Interviewer: How does a binder cover greasy helices that are studded with lysines and arginines? That is the problem at this site on 1-acyl-sn-glycerol-3-phosphate acyltransferase from Mycoplasmopsis synoviae.

The target is: MKKLAVNITLKKIVFALPWFFRVLKIRKMAKNYKSNPETYSEKFRYNYLLKLCEKILRIYNIDLEVIGYENIEKGYGFIVPNHKSGIDPIVLIAALKNPSQEEGAENKFATFISKEEQSKILIKAMSLIDVVLIKRNDLRNSYEGLINFGNYVKNKKVYGVIFPEGTRVKGEALGEFKSGAFKIAKSNYLPIIPCAISNSADAFNSNRKKRLKVTVSFLSPLKPQSFMILENEAISNRVKELISKELHKNAN

The starting minibinder, of 90 residues, is: MDFFDPSEEPALRAAYAEALRLVDTDDPFDVLAAIGAALNRAAGYDLSPEDVFDDDGEDEELRALLEEFEDEDDDDDEALAAAAWRFLRR

Folding the sequences together gives this model.
């Protein structure tokens, strides 16, 4: 039992069998939702995906700390996190859980914009929260995806998560994606919530013997009034600065 | 709670290794699904990796497996795991 409690590889084996049945259920739900969007309420779909993410964190021995939840408690807009690990979307979804013990406390909802042809199962699960999929090498499709994403966030009054292309990603297509995202935030008058995800890089190391503390910090929103007149690169640099400062602070 | 017999660990680790060869991602949704498929195949179900990952039609065996577990409380991981392991060992 002590080995199982700390052994990530054995936990993956033990809990993979119930996960297999969850995959079948996810496939069925995604098919039903696509055929009849009224089948599942918004609250049900978002909370279901949040619970799935919490189960994964448990398997990987990840302890999630959330700082600054008050910065997303009211309103909606774009959450812009740093990205170090494939676990980052999962910890972010789990971080939307309302920490309040009061009855009637509701979790926050966020959708994502993501590239097509990621994981087969994750894509089906994210379809339950209306993820916007874009094609990797199609600038027109990517721009249309950003417009649809911005409209969804504004109309549904939920958050939308935009990961910049990872810390190692280079090239003009990534730069235009970031610039386009800030343009969409301006045109929809949406605040930008910088988000620091700390200590997630070792999440998938199955040989890890200690629990991993991952911290998600929601920073003070950048209101549209404060950035409407700025160039998109200036906004990007400000967001990177705020995230970097918070990551450094959390390292201590 | 002990979900498996220690004498089973070599076979379980073999299924784990097989699953890792089938995925080219670290994504937990795919990784856990692949391990689960490999465990079911080791227990004698005629499953392929495509049966789990591709939603290209109904598979009679997969539908039957889902029906066995539709009534289980999906929110209770330990109860679902216990039910799944009981099913695998029958």
């Amino acid at each position: 039992m002590k080995k199982l409690a700390v052994n990530i590889t054995l936990k993956k084996i033990v809990f993979a069998l119930p996960w297999f049945f969850r995959v079948l259920k996810i496939r069925k739900m995604a098919k039903n939702y696509k055929s009849n969007p009224e089948t599942y309420s918004e609250k049900f779909r978002y909370n279901y995906l949040l619970k799935l993410c919490e189960k994964i964190l448990r398997i990987y021995n990840i302890d999630l700390e959330v700082i600054g939840y008050e910065n997303i408690e009211k309103g909606y807009g774009f959450i812009v996190p740093n990205h170090k690990s494939g676990i980052d979307p999962i910890v972010l979804i789990a971080a939307l859980k309302n920490p309040s013990q009061e009855e009637g406390a509701e979790n926050k909802f966020a959708t994502f914009i993501s590239k097509e042809e990621q994981s087969k199962i994750l894509i089906k699960a994210m379809s339950l929260i209306d993820v916007v999929l874009i094609k990797r090498n199609d600038l027109r499709n990517s721009y249309e995806g950003l417009i649809n994403f911005g409209n969804y966030v504004k109309n549904k009054k939920v958050y939308g998560v935009i990961f910049p292309e990872g810390t190692r990603v280079k090239g003009e297509a990534l730069g235009e994606f970031k610039s386009g995202a800030f343009k969409i935030a301006k045109s929809n008058y949406l605040p930008i919530i910088p988000c620091a995800i700390s200590n997630s890089a070792d999440a998938f190391n199955s040989n890890r013997k200690k629990r991993l503390k991952v911290t998600v910090s929601f920073l003070s929103p950048l209101k549209p009034q404060s950035f409407m007149i700025l160039e998109n690169e200036a906004i990007s640099n400000r967001v990177k600065e705020l995230i970097s400062k918070e990551l450094h602070k959390n390292a201590n | 709670m002990d979900f498996f017999d220690p004498s089973e660990e070599p076979a379980l680790r073999a299924a784990y290794a097989e699953a890792l060869r089938l995925v080219d991602t670290d994504d937990p949704f795919d990784v856990l699904a692949a391990i689960g498929a490999a465990l079911n195949r080791a227990a004698g179900y005629d499953l392929s990796p495509e049966d789990v990952f591709d939603d290209d039609g109904e598979d009679e065996e997969l539908r039957a497996l889902l029906e066995e577990f539709e009534d289980e409380d999906d929110d209770d991981d330990e109860a679902l795991a216990a039910a799944a392991w009981r099913f695998l060992r029958r």

Designer: It has to bury hydrocarbon while leaving the charges partnered or in water. All structures and outcomes here are computed, with no experimental check. Each variant is made from the best design so far, the template.

Interviewer: What do F3Y and D77P do?

Designer: They are predicted to be damaging. Binder Asp77, in helix 4, forms salt bridges with target Arg22, Lys55 and Arg58; proline trades these for contact with target Phe15. Binder Tyr3 loses target Val14, and the pose shifts. The missing charge is a plausible cause.

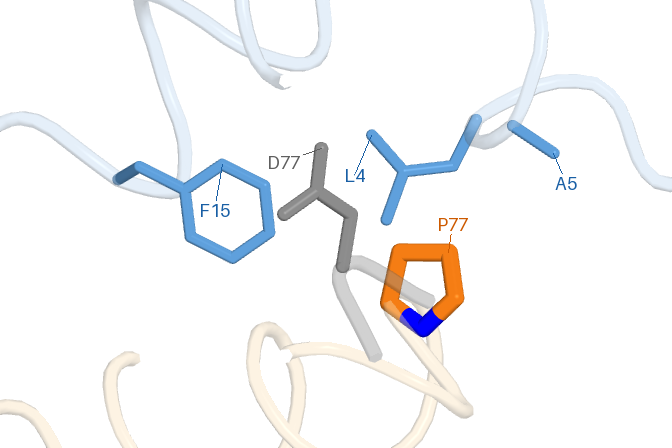
D77P with the old binder laid onto the new pose, showing the old side chain gray, the new orange, and target Leu4, Ala5 and Phe15 blue. Only one of the repeated predictions is pictured each time, with dashes for its possible hydrogen bonds; the text follows the consensus of the predictions, so the two can differ.

Interviewer: And R13E with L32M?

Designer: That is predicted to be severely damaging, leaving no reliable pose. Binder Arg13 only grazes the target, whereas Leu32 in helix 2 nestles among target Lys12, Ala16, Trp19 and Ile59. Flexible methionine may fit there less well, though neither edit is isolated.

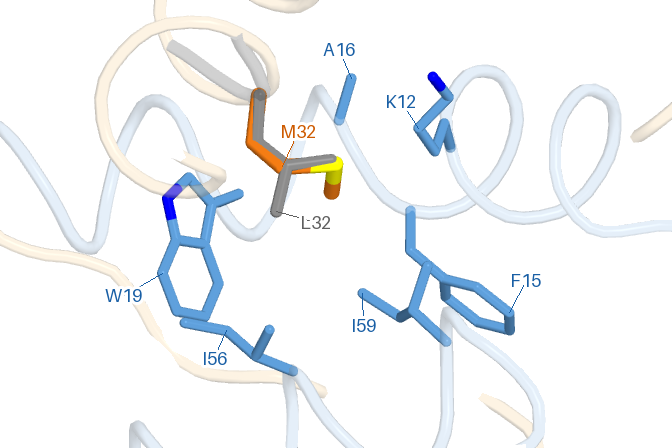
L32M amid target Lys12, Ala16, Trp19 and Ile59.

Interviewer: F69Y and W85R?

Designer: The pair is predicted to be damaging. Binder Tyr69 still meets target Phe21. Binder Trp85 covers target Val14 and Leu17 and hydrogen-bonds to the Val14 backbone, but arginine finds no lasting contact, probably because this patch is nonpolar.

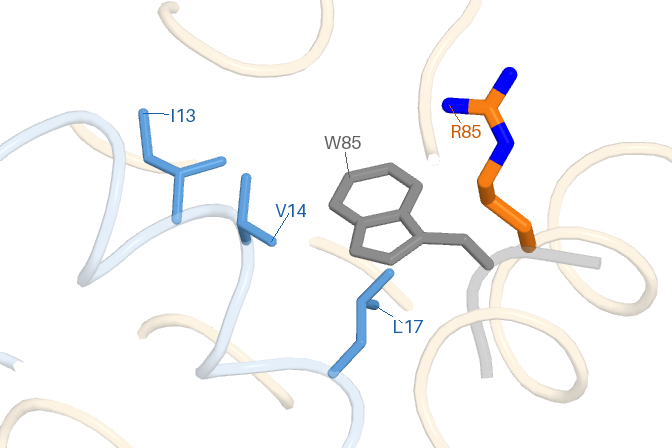
W85R beside target Ile13, Val14 and Leu17.

Interviewer: What about L32V and A84G?

Designer: They are predicted to be highly damaging, and the binder's placement becomes uncertain. Valine has less reach toward target Trp19. Binder Ala84 lies against target Leu17, Pro18 and Phe21; glycine removes its methyl and may loosen helix 4.

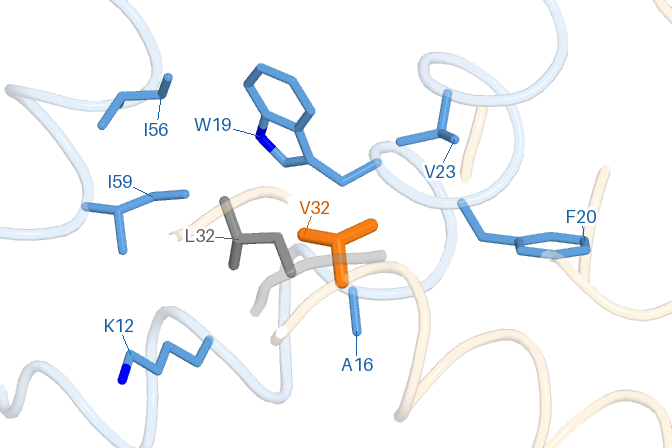
L32V near target Ala16, Trp19 and Ile59.

Interviewer: D2S with E78G?

Designer: This variant is predicted to be severely damaging. Binder position 2 makes no lasting contact either way. Binder Glu78 loses its salt bridge to target Arg58, and Trp85 no longer rests against target Val14. Glycine may cost both charge pairing and helix stability.

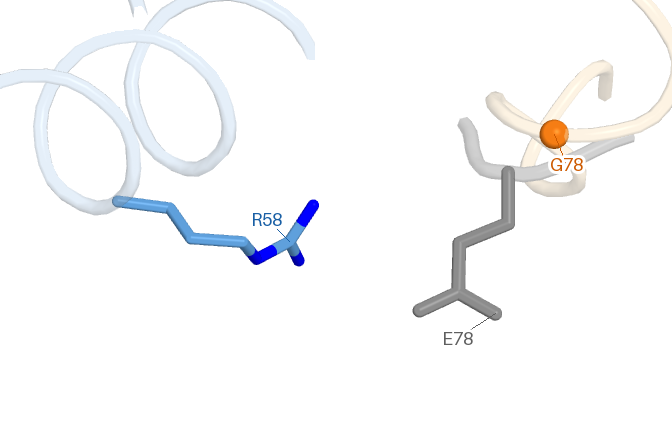
E78G beside target Arg58.

Interviewer: D27F and L66D?

Designer: Together they are predicted to be very damaging. Binder loop residue 27 gives up its hydrogen bond to target Ser119 while reaching Gly86 and Ile90. In binder helix 3, Asp66 pairs with target Lys28 but loses leucine's packing against Leu24, Lys25 and Lys28. The new contacts apparently do not repay the losses.

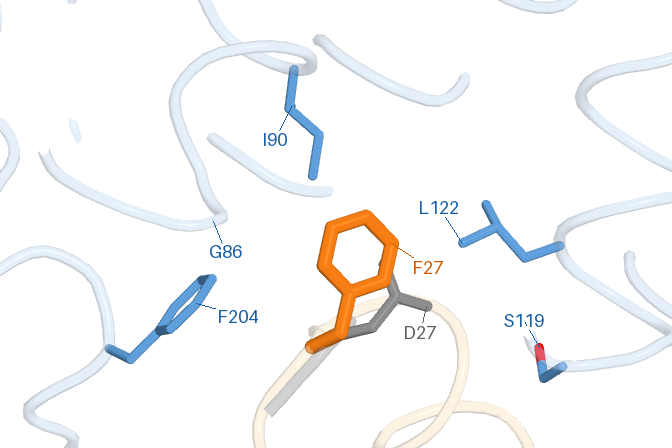
D27F among target Gly86, Ile90, Ser119 and Leu122.

Interviewer: How do F3Y and L80S fare?

Designer: They are predicted to be advantageous, and both enter the template. Binder Tyr3 keeps target Val14, while Ser80 in helix 4 merely brushes target Pro18, where leucine rested, and Arg22. Salt bridges from binder Glu70 to target Lys28 and binder Asp77 to target Arg22 disappear. The contacts do not explain the gain.

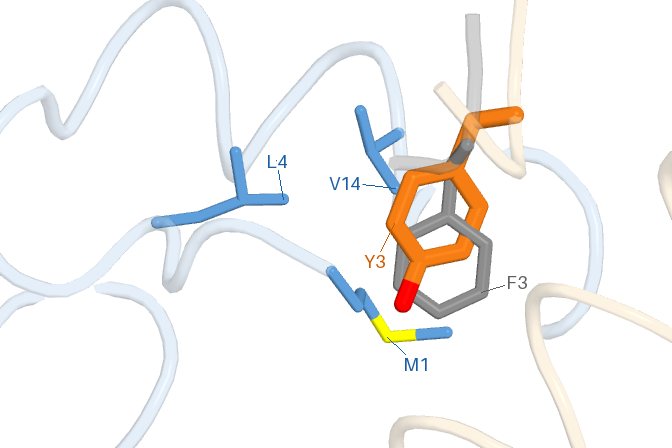
F3Y with target Met1, Leu4 and Val14.

Interviewer: E72W and A84Y?

Designer: These are predicted to be damaging. Binder loop residue 72, previously free, now skims target Lys25. Binder Tyr84 keeps alanine's partners, but Phe87 loses target Phe21, suggesting that the added ring crowds its neighbours.

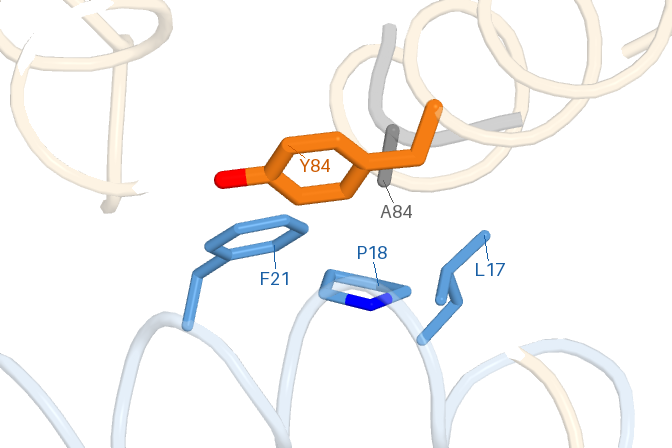
A84Y against target Leu17, Pro18 and Phe21.

Interviewer: And D26Y with A84W?

Designer: That combination is predicted to be severely damaging, with no dependable pose. In the template, binder Asp26 touches target Phe204. Tryptophan may overfill the space at binder position 84, but either edit could be responsible.

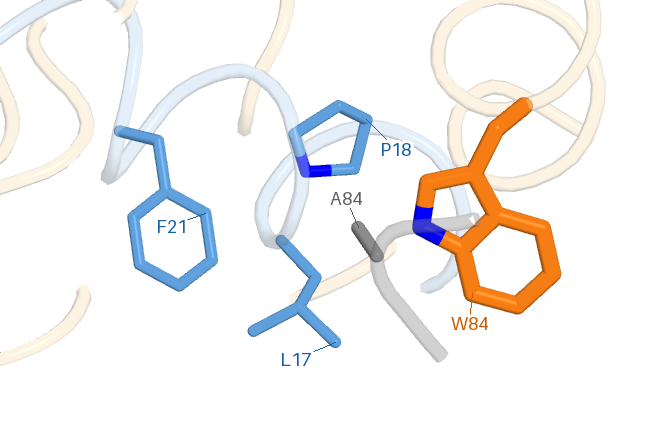
A84W laid onto the earlier design's pose, with target Leu17, Pro18 and Phe21.

Interviewer: D77E and W85R?

Designer: The variant is predicted to be damaging. Binder Glu77 still touches target Phe15 but loses the bridges to Lys55 and Arg58, so side-chain length may matter as well as charge. Binder Arg85 again fails to replace tryptophan's contacts.

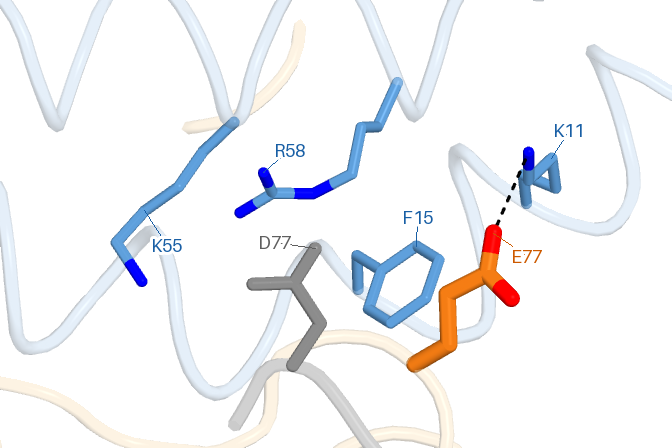
D77E near target Phe15, Lys55 and Arg58.

Interviewer: What of D27Y and W85M?

Designer: They are predicted to be highly damaging. Binder Tyr27 touches target Gly86, Ser119 and Leu122 without aspartate's hydrogen bond. Binder Met85 keeps target Val14 but loses the backbone bond and Leu17. Bulk alone seems a poor substitute for these polar links.

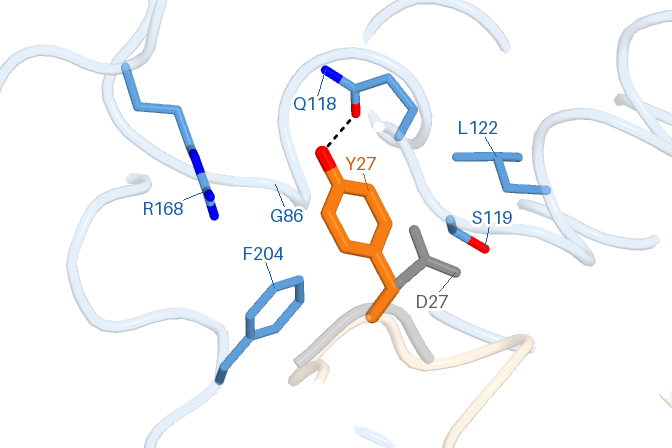
D27Y among target Gly86, Ser119 and Leu122.

Interviewer: D74I with D77R?

Designer: This is predicted to be severely damaging, and no trustworthy pose emerges. Binder Asp74 pairs with target Arg22, and binder Asp77 with target Lys55 and Arg58. Removing one charge and reversing the other probably turns attraction into repulsion.

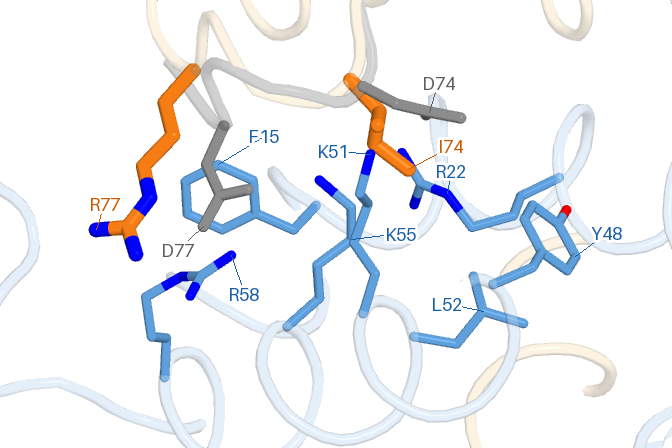
D74I and D77R laid onto the earlier design's pose, with target Arg22, Lys55 and Arg58.

Interviewer: L12Y and Y16L?

Designer: These helix 1 edits are predicted to be very damaging, leaving the pose unresolved. Binder Leu12 only brushes target Ile13, but binder Tyr16 lies across target Thr9, Lys12 and Ile13 and hydrogen-bonds to Lys12. Leucine's side chain cannot make that bond, which may contribute.

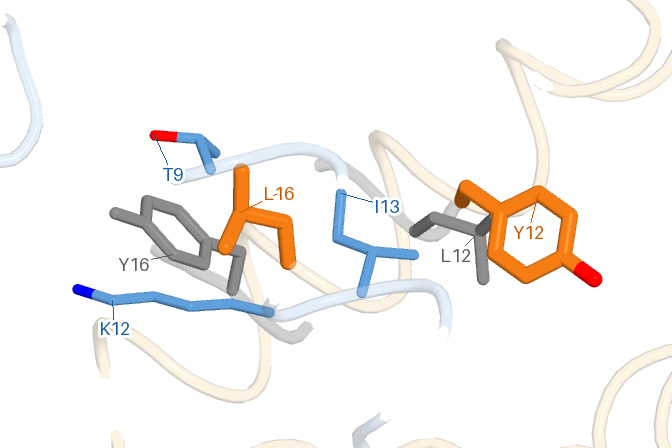
Y16L and L12Y beside target Thr9, Lys12 and Ile13.

Interviewer: How about L12V and L66K?

Designer: They are predicted to be damaging. Binder Val12 settles against target Ile13. Binder Lys66, however, replaces leucine's packing with a positive charge near target Lys28, a likely source of repulsion.

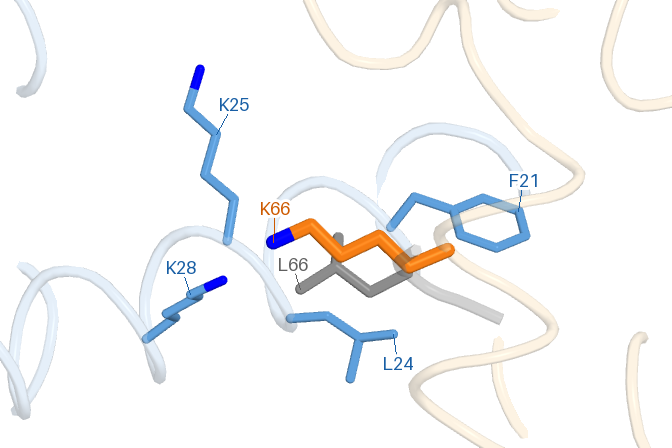
L66K near target Leu24, Lys25 and Lys28.

Interviewer: L32G and D77F?

Designer: The pair is predicted to be severely damaging, without a credible pose. Glycine deletes the side chain facing target Trp19 and Ile59, and phenylalanine cannot form salt bridges with target Lys55 and Arg58. Either loss might suffice.

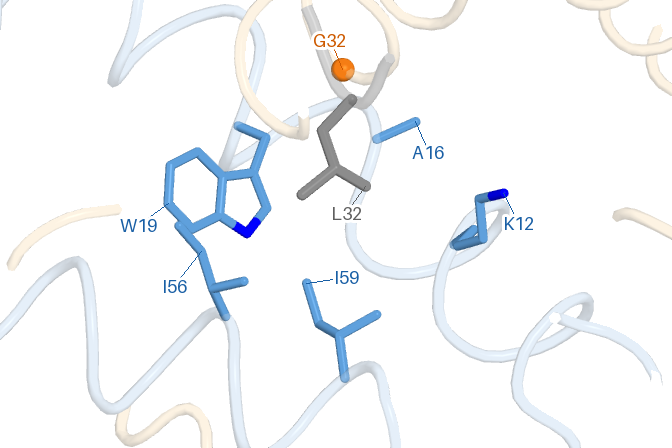
L32G amid target Ala16, Trp19 and Ile59.

Interviewer: I35K with E70H?

Designer: That is predicted to be highly damaging, and the binder cannot be placed reliably. Binder Glu70 has no lasting partner in the template, while Ile35 in helix 2 meets target Lys12 and Ala16. Lysine there would plausibly bury a charge beside a like one.

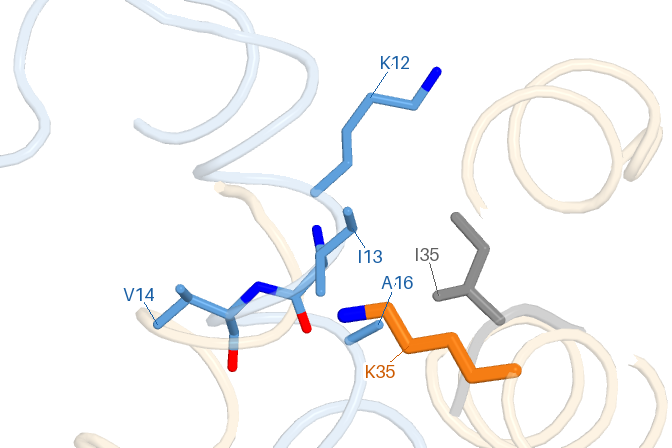
I35K laid onto the earlier design's pose, with target Lys12 and Ala16.

Interviewer: N40L and D51E?

Designer: They are predicted to be advantageous, and both are kept. In binder helix 2, Asn40 touches target Phe20; leucine also reaches target Leu17. Binder Glu51 retains the backbone hydrogen bond to target Arg27. Binder Asp5, Pro6 and Ser7 take over target Leu10 from binder Phe4. Better nonpolar coverage is a reasonable explanation, though neither edit is tested alone.

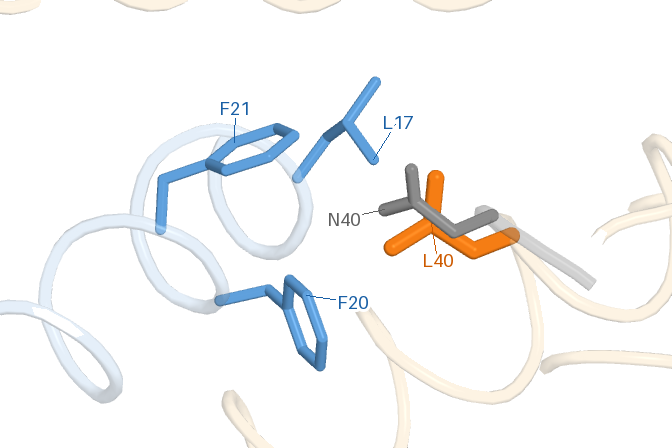
N40L beside target Leu17, Phe20 and Phe21.

Interviewer: Which design is best overall?

Designer: The one carrying F3Y, N40L, D51E and L80S. Together these are predicted to be strongly advantageous over the start, with a confidently modelled interface.

Its sequence is: MDYFDPSEEPALRAAYAEALRLVDTDDPFDVLAAIGAALLRAAGYDLSPEEVFDDDGEDEELRALLEEFEDEDDDDDEASAAAAWRFLRR

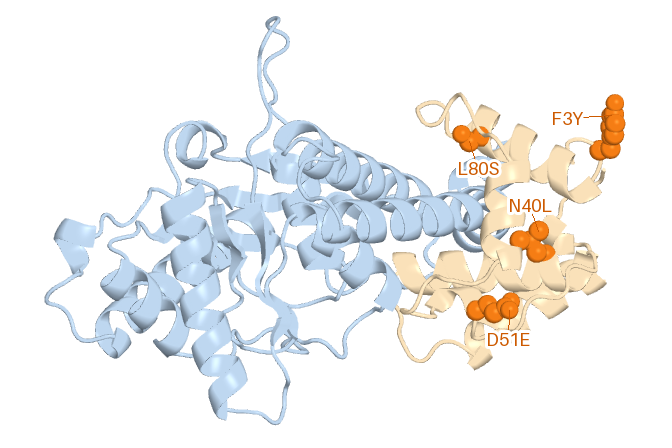
The final complex, with the target pale blue, the binder pale orange and side chains that differ from the start as orange spheres.

Interviewer: So what does this target want from a binder?

Designer: The predictions favor a fitted nonpolar core. Binder Pro28 and Phe29, never edited, sit against target Ile56 and Ile90. Binder Leu32, Ile35 and Leu40 follow the target helix from Lys12 to Phe20, and binder Leu66 covers target Leu24. Binder position 84 appears to suit alanine, while 16 and 85 suit aromatics that also hydrogen-bond.

Around that core, they favor well-placed acids: binder Asp27 and Asp30 at target Ser119, and binder Asp74, Asp75 and Asp77 facing target Arg22, Lys51, Lys55 and Arg58. They disfavor charges at binder positions 35, 66 and 85, rings at 27 and 84, glycine in the interface helices, and replacing Leu32 or Asp77. Every variant pairs two edits, so each single-position preference remains an inference.